The target is the helix-hairpin-helix DNA-binding motif class 1 domain-containing protein from unclassified candidate division Zixibacteria, possibly one domain of it.

Target: MSNSQNENRSQDPEFRTSSIHQNPRKKKIDLNSASASELQLLPQIGPALSQRIIDYRKTKGKFQKIEDLMKVSGIGPKTFEKIKDLIIVK

Starting nanobody: QVQLVETGGGSVQAGDSLTLSCAASERITDRFTIGWYRQVPGKEREPVAALYVLVEFRNYADSVEGRFTISRDNAKNTMYLRMSSLKPEDTAVYYCAAEEILGGNRRVIYWGQGTQVTVSS

Folding the sequences together gives this model.
Amino acid sequence: MSNSQNENRSQDPEFRTSSIHQNPRKKKIDLNSASASELQLLPQIGPALSQRIIDYRKTKGKFQKIEDLMKVSGIGPKTFEKIKDLIIVK
Amino acid sequence: QVQLVETGGGSVQAGDSLTLSCAASERITDRFTIGWYRQVPGKEREPVAALYVLVEFRNYADSVEGRFTISRDNAKNTMYLRMSSLKPEDTAVYYCAAEEILGGNRRVIYWGQGTQVTVSS
Repeated sequence: MSNSQNENRSQDPEFRTSSIHQNPRKKKIDLNSASASELQLLPQIGPALSQRIIDYRKTKGKFQKIEDLMKVSGIGPKTFEKIKDLIIVK
Repeated sequence: QVQLVETGGGSVQAGDSLTLSCAASERITDRFTIGWYRQVPGKEREPVAALYVLVEFRNYADSVEGRFTISRDNAKNTMYLRMSSLKPEDTAVYYCAAEEILGGNRRVIYWGQGTQVTVSS
């Protein structure tokens, strides 16, 4: 699937908020607690990458910030830019 | 076992709008990614739009960005593709798809039968 980073928030039924940060109903995926199958619900994260993320946090310790995701083999800046707003570190 | 049925295709003129619908036989949960694909005869089926349900992230092919919108009505278990500013290049059979993430690295994709969209200049 061609990847567009453009979310169509203006097409949502009628509750337009003044900013994207005011949509608390969007779920973000926590890198430190998510299962491999939950990680696969992100764009561009398939079975192999999801397992590498799990392995990273088990062997190198908890992610401290979302940018640490790029330390996982196979996850570079382009993938990170697509998913950075969909993930969180708790 | 999810069955998908597309409706709403037809013939329109360039510049027109058209909305496709895709009704699912079973509930589409947040363990799904849903999407629309299209196929021109003699070419491979290509992705058009995707909705990553859990994170509510919408992704579009470059050729349709700004003109097409994927959405769904969870209460009606129905997915939509709103197509505006249609061009002759958008002529194709459009398929909805639902991909379920199962445990154990298993994934299953379900396809609809397709609906024809024809855009005349």

Both the structures and the direction of each binding change are computational predictions, and no measurement has confirmed them. Residues are numbered sequentially along each chain.

## Mutant 1: Val53Ile

Applied to the starting binder, Val53Ile is predicted to be beneficial for binding the target, by a plain margin, and it becomes the current lead. Residue 53 sits in CDR2 and has no steady contact with the target either as valine or as isoleucine. The modelled pose shifts, however, and the binder's Phe57 now also rests against target Lys82. The extra bulk of isoleucine possibly favors this placement of the loop, but the contacts do not establish how.

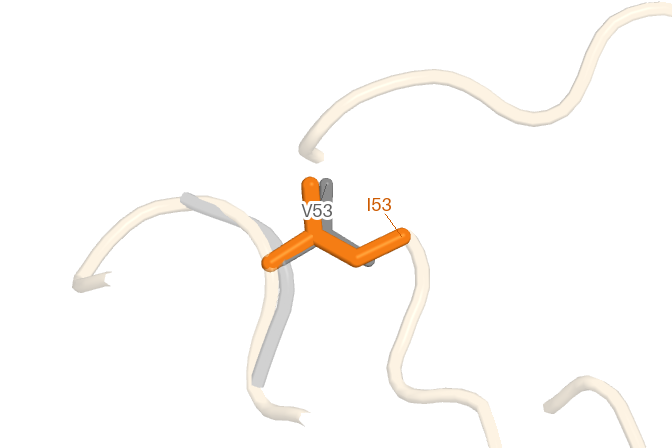
Close-up of Val53Ile, with the old side chain gray and the new one orange, the old binder being laid onto the new pose; no target residue is close enough to be drawn. In every panel, a dashed line is a polar contact in that particular model; some don't hold up in repeat predictions, and the text doesn't count them.

## Mutant 2: Tyr52Gln

Tyr52Gln was evaluated for its effect on binding to the target, and the predicted call is strongly unfavorable; the current lead stays as it is. In the lead, Tyr52 of CDR2 lies against target Leu42 and Pro43, in a loop. With glutamine, the model no longer settles on a reliable arrangement, so no replacement contacts can be read. A likely reason is that glutamine swaps a broad aromatic ring for a polar chain at a mostly nonpolar surface.

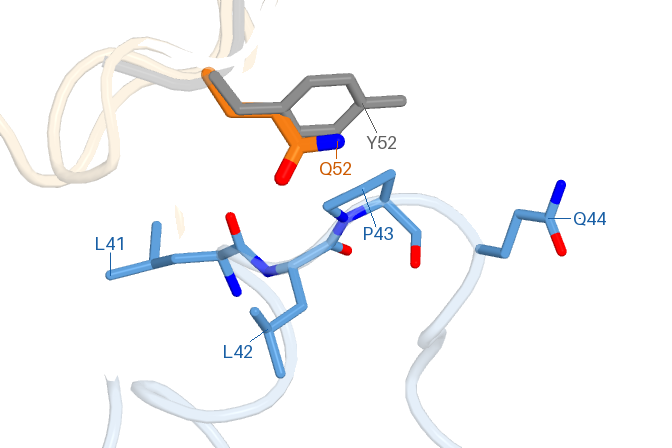
Close-up of Tyr52Gln, laid onto the earlier design's pose, with target residues Leu41, Leu42, Pro43 and Gln44.

## Mutant 3: Phe57Ile

It is Phe57Ile that is being evaluated, and the resulting binder is predicted to be a far looser binder of the target than the current lead, which is retained. Phe57, in CDR2, touches target Pro43, Lys82 and Leu86 in the lead. Isoleucine leaves the model without a dependable pose. Both side chains are hydrophobic, so greasiness alone does not seem to be enough here; the inference is that the larger, flat aromatic ring matters.

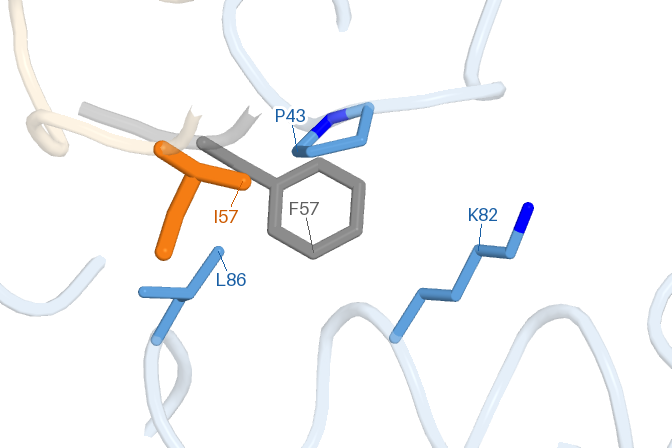
Close-up of Phe57Ile, with target residues Pro43, Lys82 and Leu86.

## Mutant 4: Val55Asn

Curator note — with Val55Asn in place, the binder plausibly binds the target much worse, according to the prediction, and the current lead is unchanged. Val55 belongs to CDR2 and sits against target Ile29 and Leu86, both hydrophobic. Once asparagine takes its place, no trustworthy pose emerges. The two side chains are similar in size, so the probable problem is polarity: an amide is poorly suited to a greasy contact.

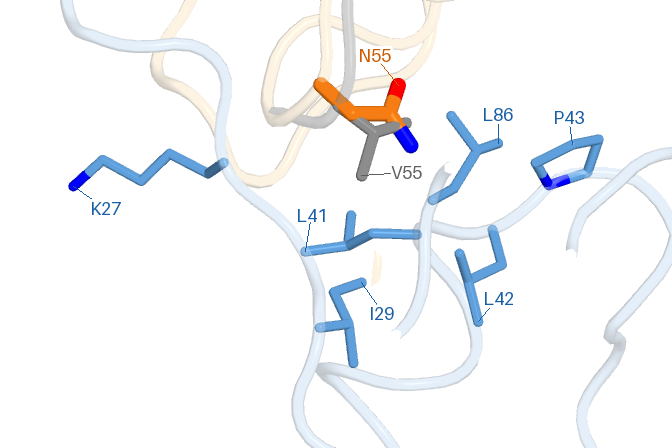
Close-up of Val55Asn, laid onto the earlier design's pose, with target residues including Ile29, Pro43 and Leu86.

## Mutant 5: Arg107Glu

Arg107Glu may render the binder, relative to the current lead, less potent at binding the target; the predicted loss is plain, and the lead is kept. Arg107, in CDR3, hydrogen-bonds to target Gln40 and lies against target Pro47. Glutamate, in a different modelled pose, makes only marginal contact with those same two residues. The replacement reverses the charge and shortens the side chain, and either change could account for the weaker contact.

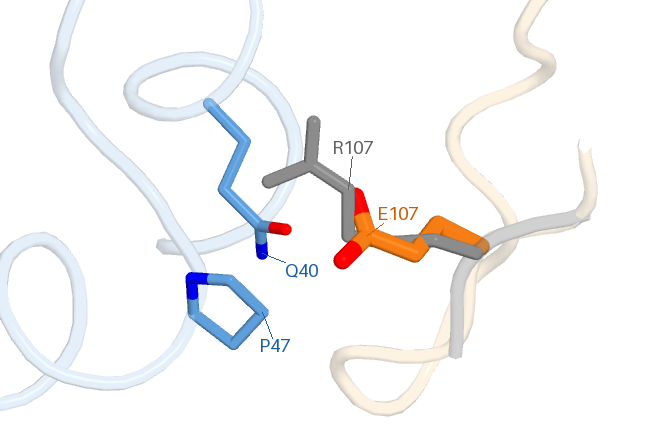
Close-up of Arg107Glu, the old binder laid onto the new pose, with target residues Gln40 and Pro47.

## Mutant 6: Ile101Leu

Applied to the current lead, Ile101Leu is predicted to be detrimental to binding the target, plainly though not drastically, and is not carried forward. Residue 101 of CDR3 meets target Ser37, Gln40 and Leu41 both as isoleucine and as leucine. The difference appears elsewhere: the pose shifts, and the binder's Arg107 gains a hydrogen bond to the backbone of target Gln40 while losing its contact with target Pro47. Leucine has the same size but a different shape, which may disturb how the loop settles.

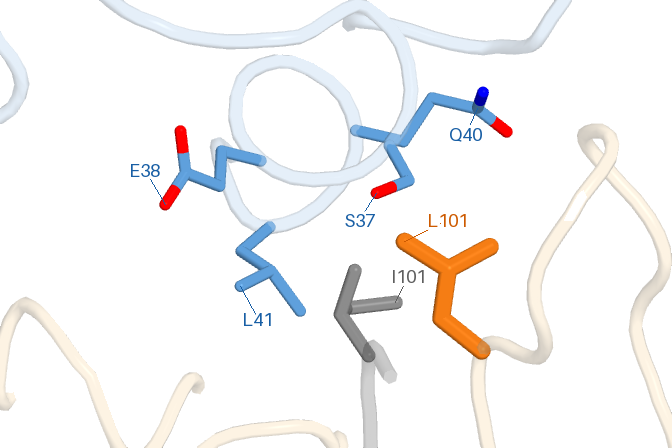
Close-up of Ile101Leu, with target residues Ser37, Glu38, Gln40 and Leu41.

## Mutant 7: Tyr52Asn

Tyr52Asn was evaluated for its effect on binding to the target, and the predicted call is again strongly unfavorable, so the current lead stands. As before, the binder's Tyr52 starts out against target Leu42 and Pro43. Asparagine, like glutamine at this position, yields no reliable modelled pose. It is small, polar and lacks an aromatic ring, so the same inference holds: this nonpolar patch appears to need tyrosine's ring more than an amide.

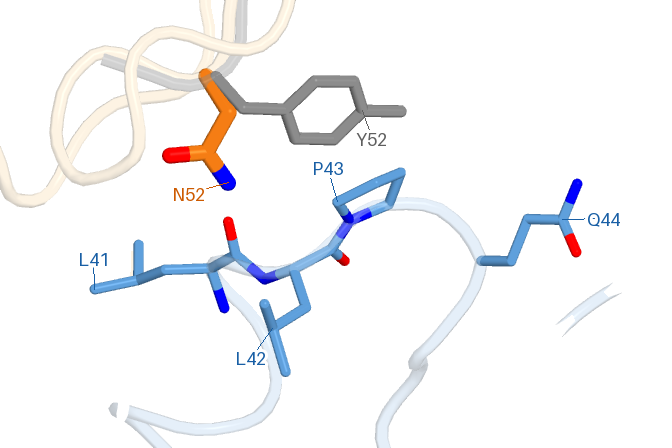
Close-up of Tyr52Asn, laid onto the earlier design's pose, with target residues Leu41, Leu42, Pro43 and Gln44.

## Mutant 8: Arg107Tyr

It is Arg107Tyr that is being evaluated, and the resulting binder is predicted to be a far looser binder of the target than the current lead, which remains in place. The lead's Arg107 combines a hydrogen bond to target Gln40 with contact against target Pro47. With tyrosine the model finds no convincing pose. Tyrosine is large and can form hydrogen bonds, but it lacks arginine's positive charge and long, flexible chain, which may be what this position uses.

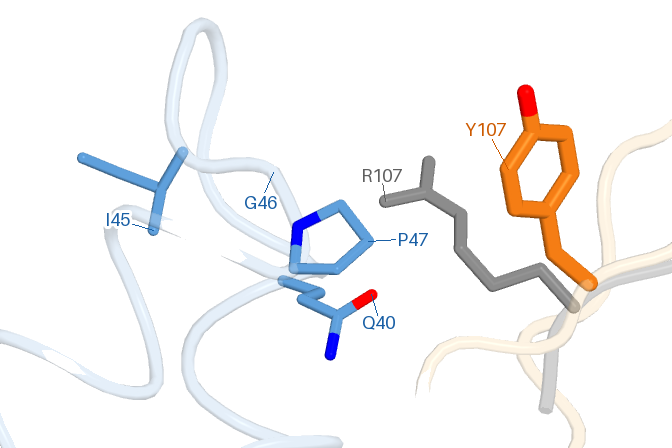
Close-up of Arg107Tyr, laid onto the earlier design's pose, with target residues Gln40, Ile45, Gly46 and Pro47.

## Mutant 9: Asn105Asp

Curator note — with Asn105Asp in place, the binder plausibly binds the target about the same, as far as the prediction can tell, and the current lead is kept. Asn105, in CDR3, hydrogen-bonds to target Gln40 in the lead. Aspartate loses that bond and only grazes target Pro47, while the pose shifts. Since the bond disappears without a clear predicted cost, it probably contributes little on its own.

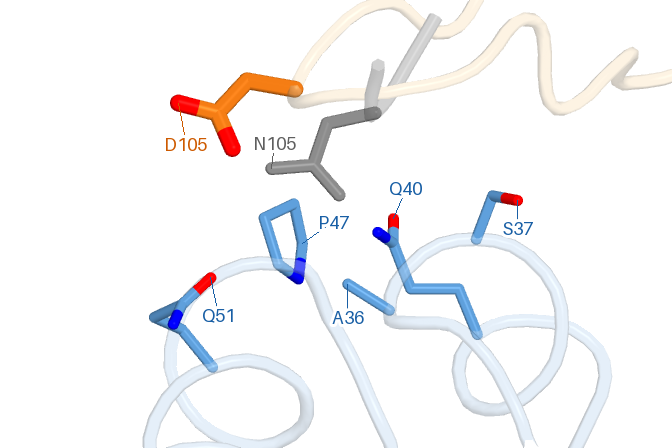
Close-up of Asn105Asp, with target residues including Ser37, Gln40 and Pro47.

## Mutant 10: Gly104Pro

Gly104Pro may render the binder, relative to the current lead, much more potent at binding the target; this is a large predicted gain, and the mutant becomes the current lead. Gly104 lies in CDR3 and has no steady contact with the target. As proline, residue 104 makes a hydrogen bond through its backbone to target Gln40, in a different modelled pose. Glycine is the most flexible residue and proline the most restricted, so a plausible reason is that the loop is held closer to a binding-ready shape.

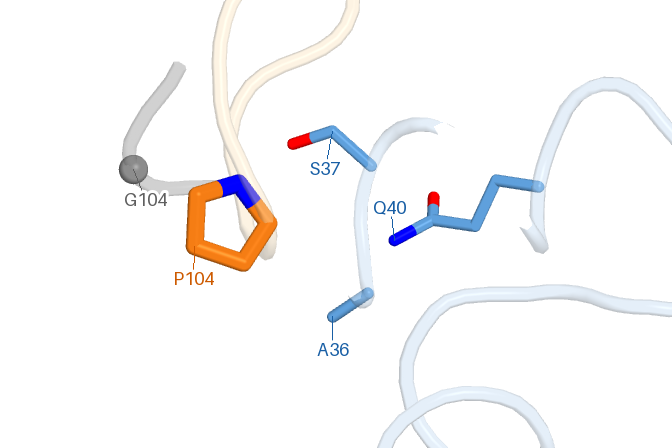
Close-up of Gly104Pro, the old binder laid onto the new pose, with target residues Ala36, Ser37 and Gln40.

## Mutant 11: Asn105Thr

Applied to the current lead, Asn105Thr is predicted to be neutral for binding the target, and the lead is not replaced. With Pro104 now beside it, the binder's Asn105 has only a slight contact with target Pro47, and threonine has no steady contact at all. Little is lost because little was there, which fits the similar result with aspartate at this position.

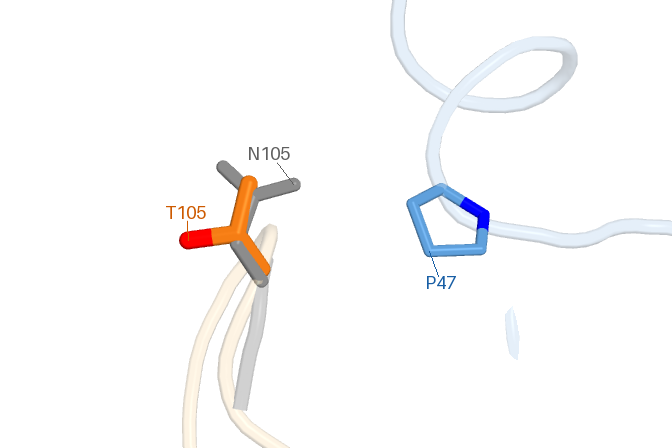
Close-up of Asn105Thr, with target residue Pro47.

## Mutant 12: Glu56Ser

Glu56Ser was evaluated for its effect on binding to the target, and the predicted call is unfavorable, by a plain margin; the current lead stays. Glu56, in CDR2, hydrogen-bonds to target Asn23 and lies against it. Serine loses this and makes only a fleeting contact with target Lys26, as the pose shifts. Serine is probably too short to keep the reach of glutamate, and it also gives up a negative charge near a lysine.

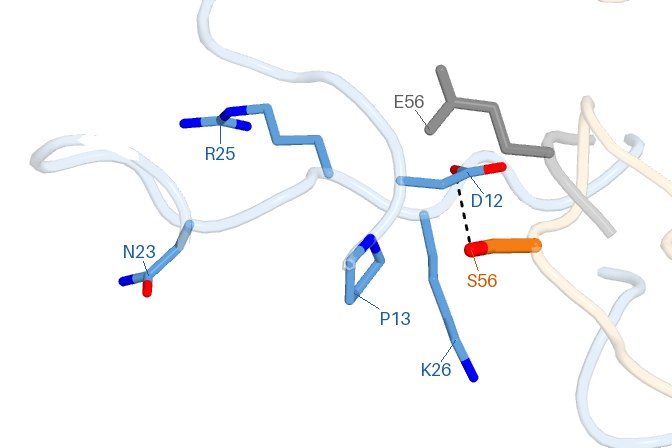
Close-up of Glu56Ser, with target residues including Asn23, Arg25 and Lys26.

## Mutant 13: Asp30Pro

It is Asp30Pro that is being evaluated, and the resulting binder is predicted to be a far looser binder of the target than the current lead, which is retained. Residue 30 of CDR1 has only slight contact with target Leu41, before and after. The damage shows next door: the binder's Arg31 loses both its salt bridge with target Glu38 and its contact with target Leu41. Proline's restricted backbone likely disturbs the loop that positions Arg31.

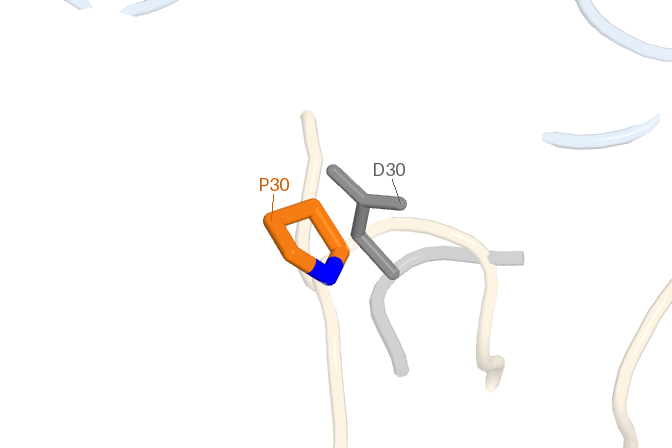
Close-up of Asp30Pro; no target residue is close enough to be drawn.

## Mutant 14: Arg107Thr

Curator note — with Arg107Thr in place, the binder plausibly binds the target much worse, by prediction, and the current lead is unchanged. The binder's Arg107 still hydrogen-bonds to target Gln40 and rests on target Pro47 in this lead. Threonine gives no pose that can be trusted. It is short and uncharged, so it probably cannot span the distance that arginine covers.

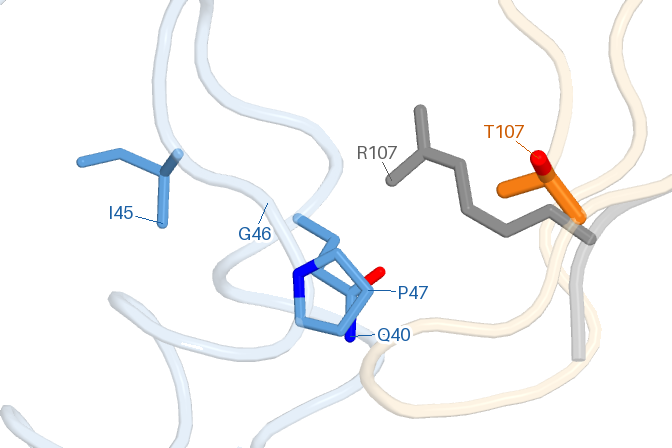
Close-up of Arg107Thr, laid onto the earlier design's pose, with target residues Gln40, Ile45, Gly46 and Pro47.

## Mutant 15: Pro104Glu

Pro104Glu may render the binder, relative to the current lead, less potent at binding the target; the predicted loss is plain, and proline is kept. The backbone hydrogen bond from residue 104 to target Gln40 survives the replacement. Two others do not: the one between the binder's Glu56 and target Asn23, and the one from the backbone of the binder's Gly103 to target Ser37. Glutamate lacks proline's rigidity, which may leave the loop less well ordered.

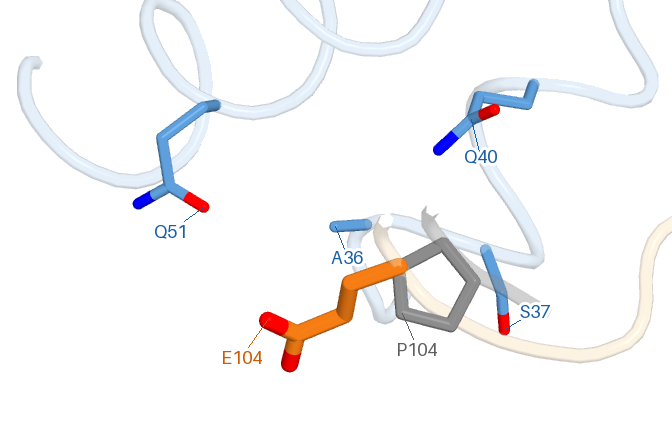
Close-up of Pro104Glu, with target residues Ala36, Ser37, Gln40 and Gln51.

## Mutant 16: Thr33Ile

Applied to the current lead, Thr33Ile is predicted to be beneficial for binding the target, by a plain margin, and it becomes the new lead. Thr33, in CDR1, has no steady contact with the target; isoleucine gains only a slight one with target Gln40, and the pose shifts. The added hydrophobic bulk may help the loop settle, but so small a contact does not explain the gain by itself.

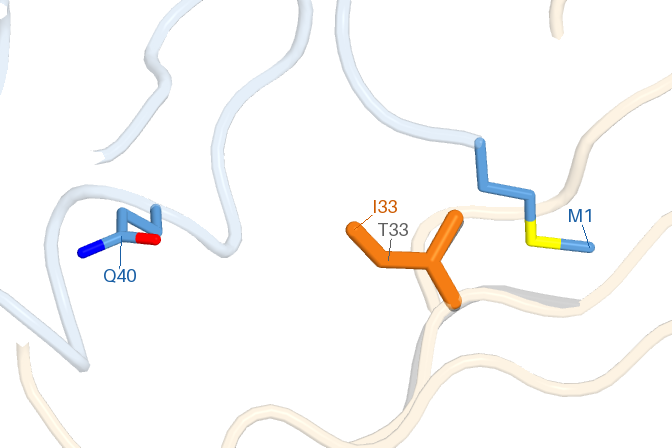
Close-up of Thr33Ile, the old binder laid onto the new pose, with target residues Met1 and Gln40.

## The best design

The overall best is this last lead, which carries Thr33Ile/Val53Ile/Gly104Pro and is predicted to bind far better than the starting nanobody.

Final nanobody: QVQLVETGGGSVQAGDSLTLSCAASERITDRFIIGWYRQVPGKEREPVAALYILVEFRNYADSVEGRFTISRDNAKNTMYLRMSSLKPEDTAVYYCAAEEILGPNRRVIYWGQGTQVTVSS

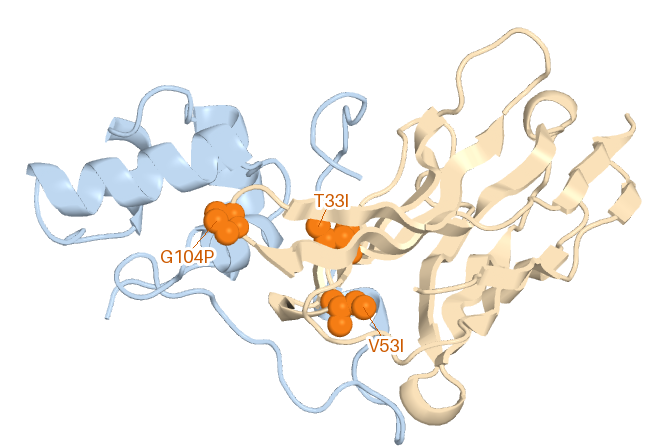
The whole final complex, with the target pale blue, the binder pale orange, and the side chains that differ from the starting design shown as orange spheres.

## What this target wants from a binder

The predictions favor a hydrophobic CDR2 set against the target's nonpolar surface. Position 52 calls for an aromatic ring against Leu42 and Pro43, since both amides tried there fare far worse. Position 57 also appears to need its aromatic ring, beside Pro43, Lys82 and Leu86, because isoleucine is not enough. Position 55 suits a small hydrophobic residue against Ile29 and Leu86, and a polar one is best avoided. Leu54, which touches Lys27, Ile29 and Leu41, was never varied, so its importance is only suggested by its contacts.

Around this core, charged and polar contacts count. Arginine is the best residue tried at position 107, where it reaches Gln40 and Pro47; glutamate, tyrosine and threonine all lose out. Glutamate at 56 is preferred over serine, near Asn23 and Lys26. Arg31 pairs with Glu38, and although it was not itself replaced, proline beside it at position 30 removes that contact and is predicted to be costly.

Loop shape seems to matter as much as direct contact. Proline at 104 is favored over both glycine and glutamate, and isoleucine at 101 over leucine. Isoleucine at 33 and 53 helps with little or no contact of its own, for reasons that remain unclear. Position 105 is tolerant: asparagine, aspartate and threonine are predicted to perform about equally, which makes it a reasonable place to vary for other purposes.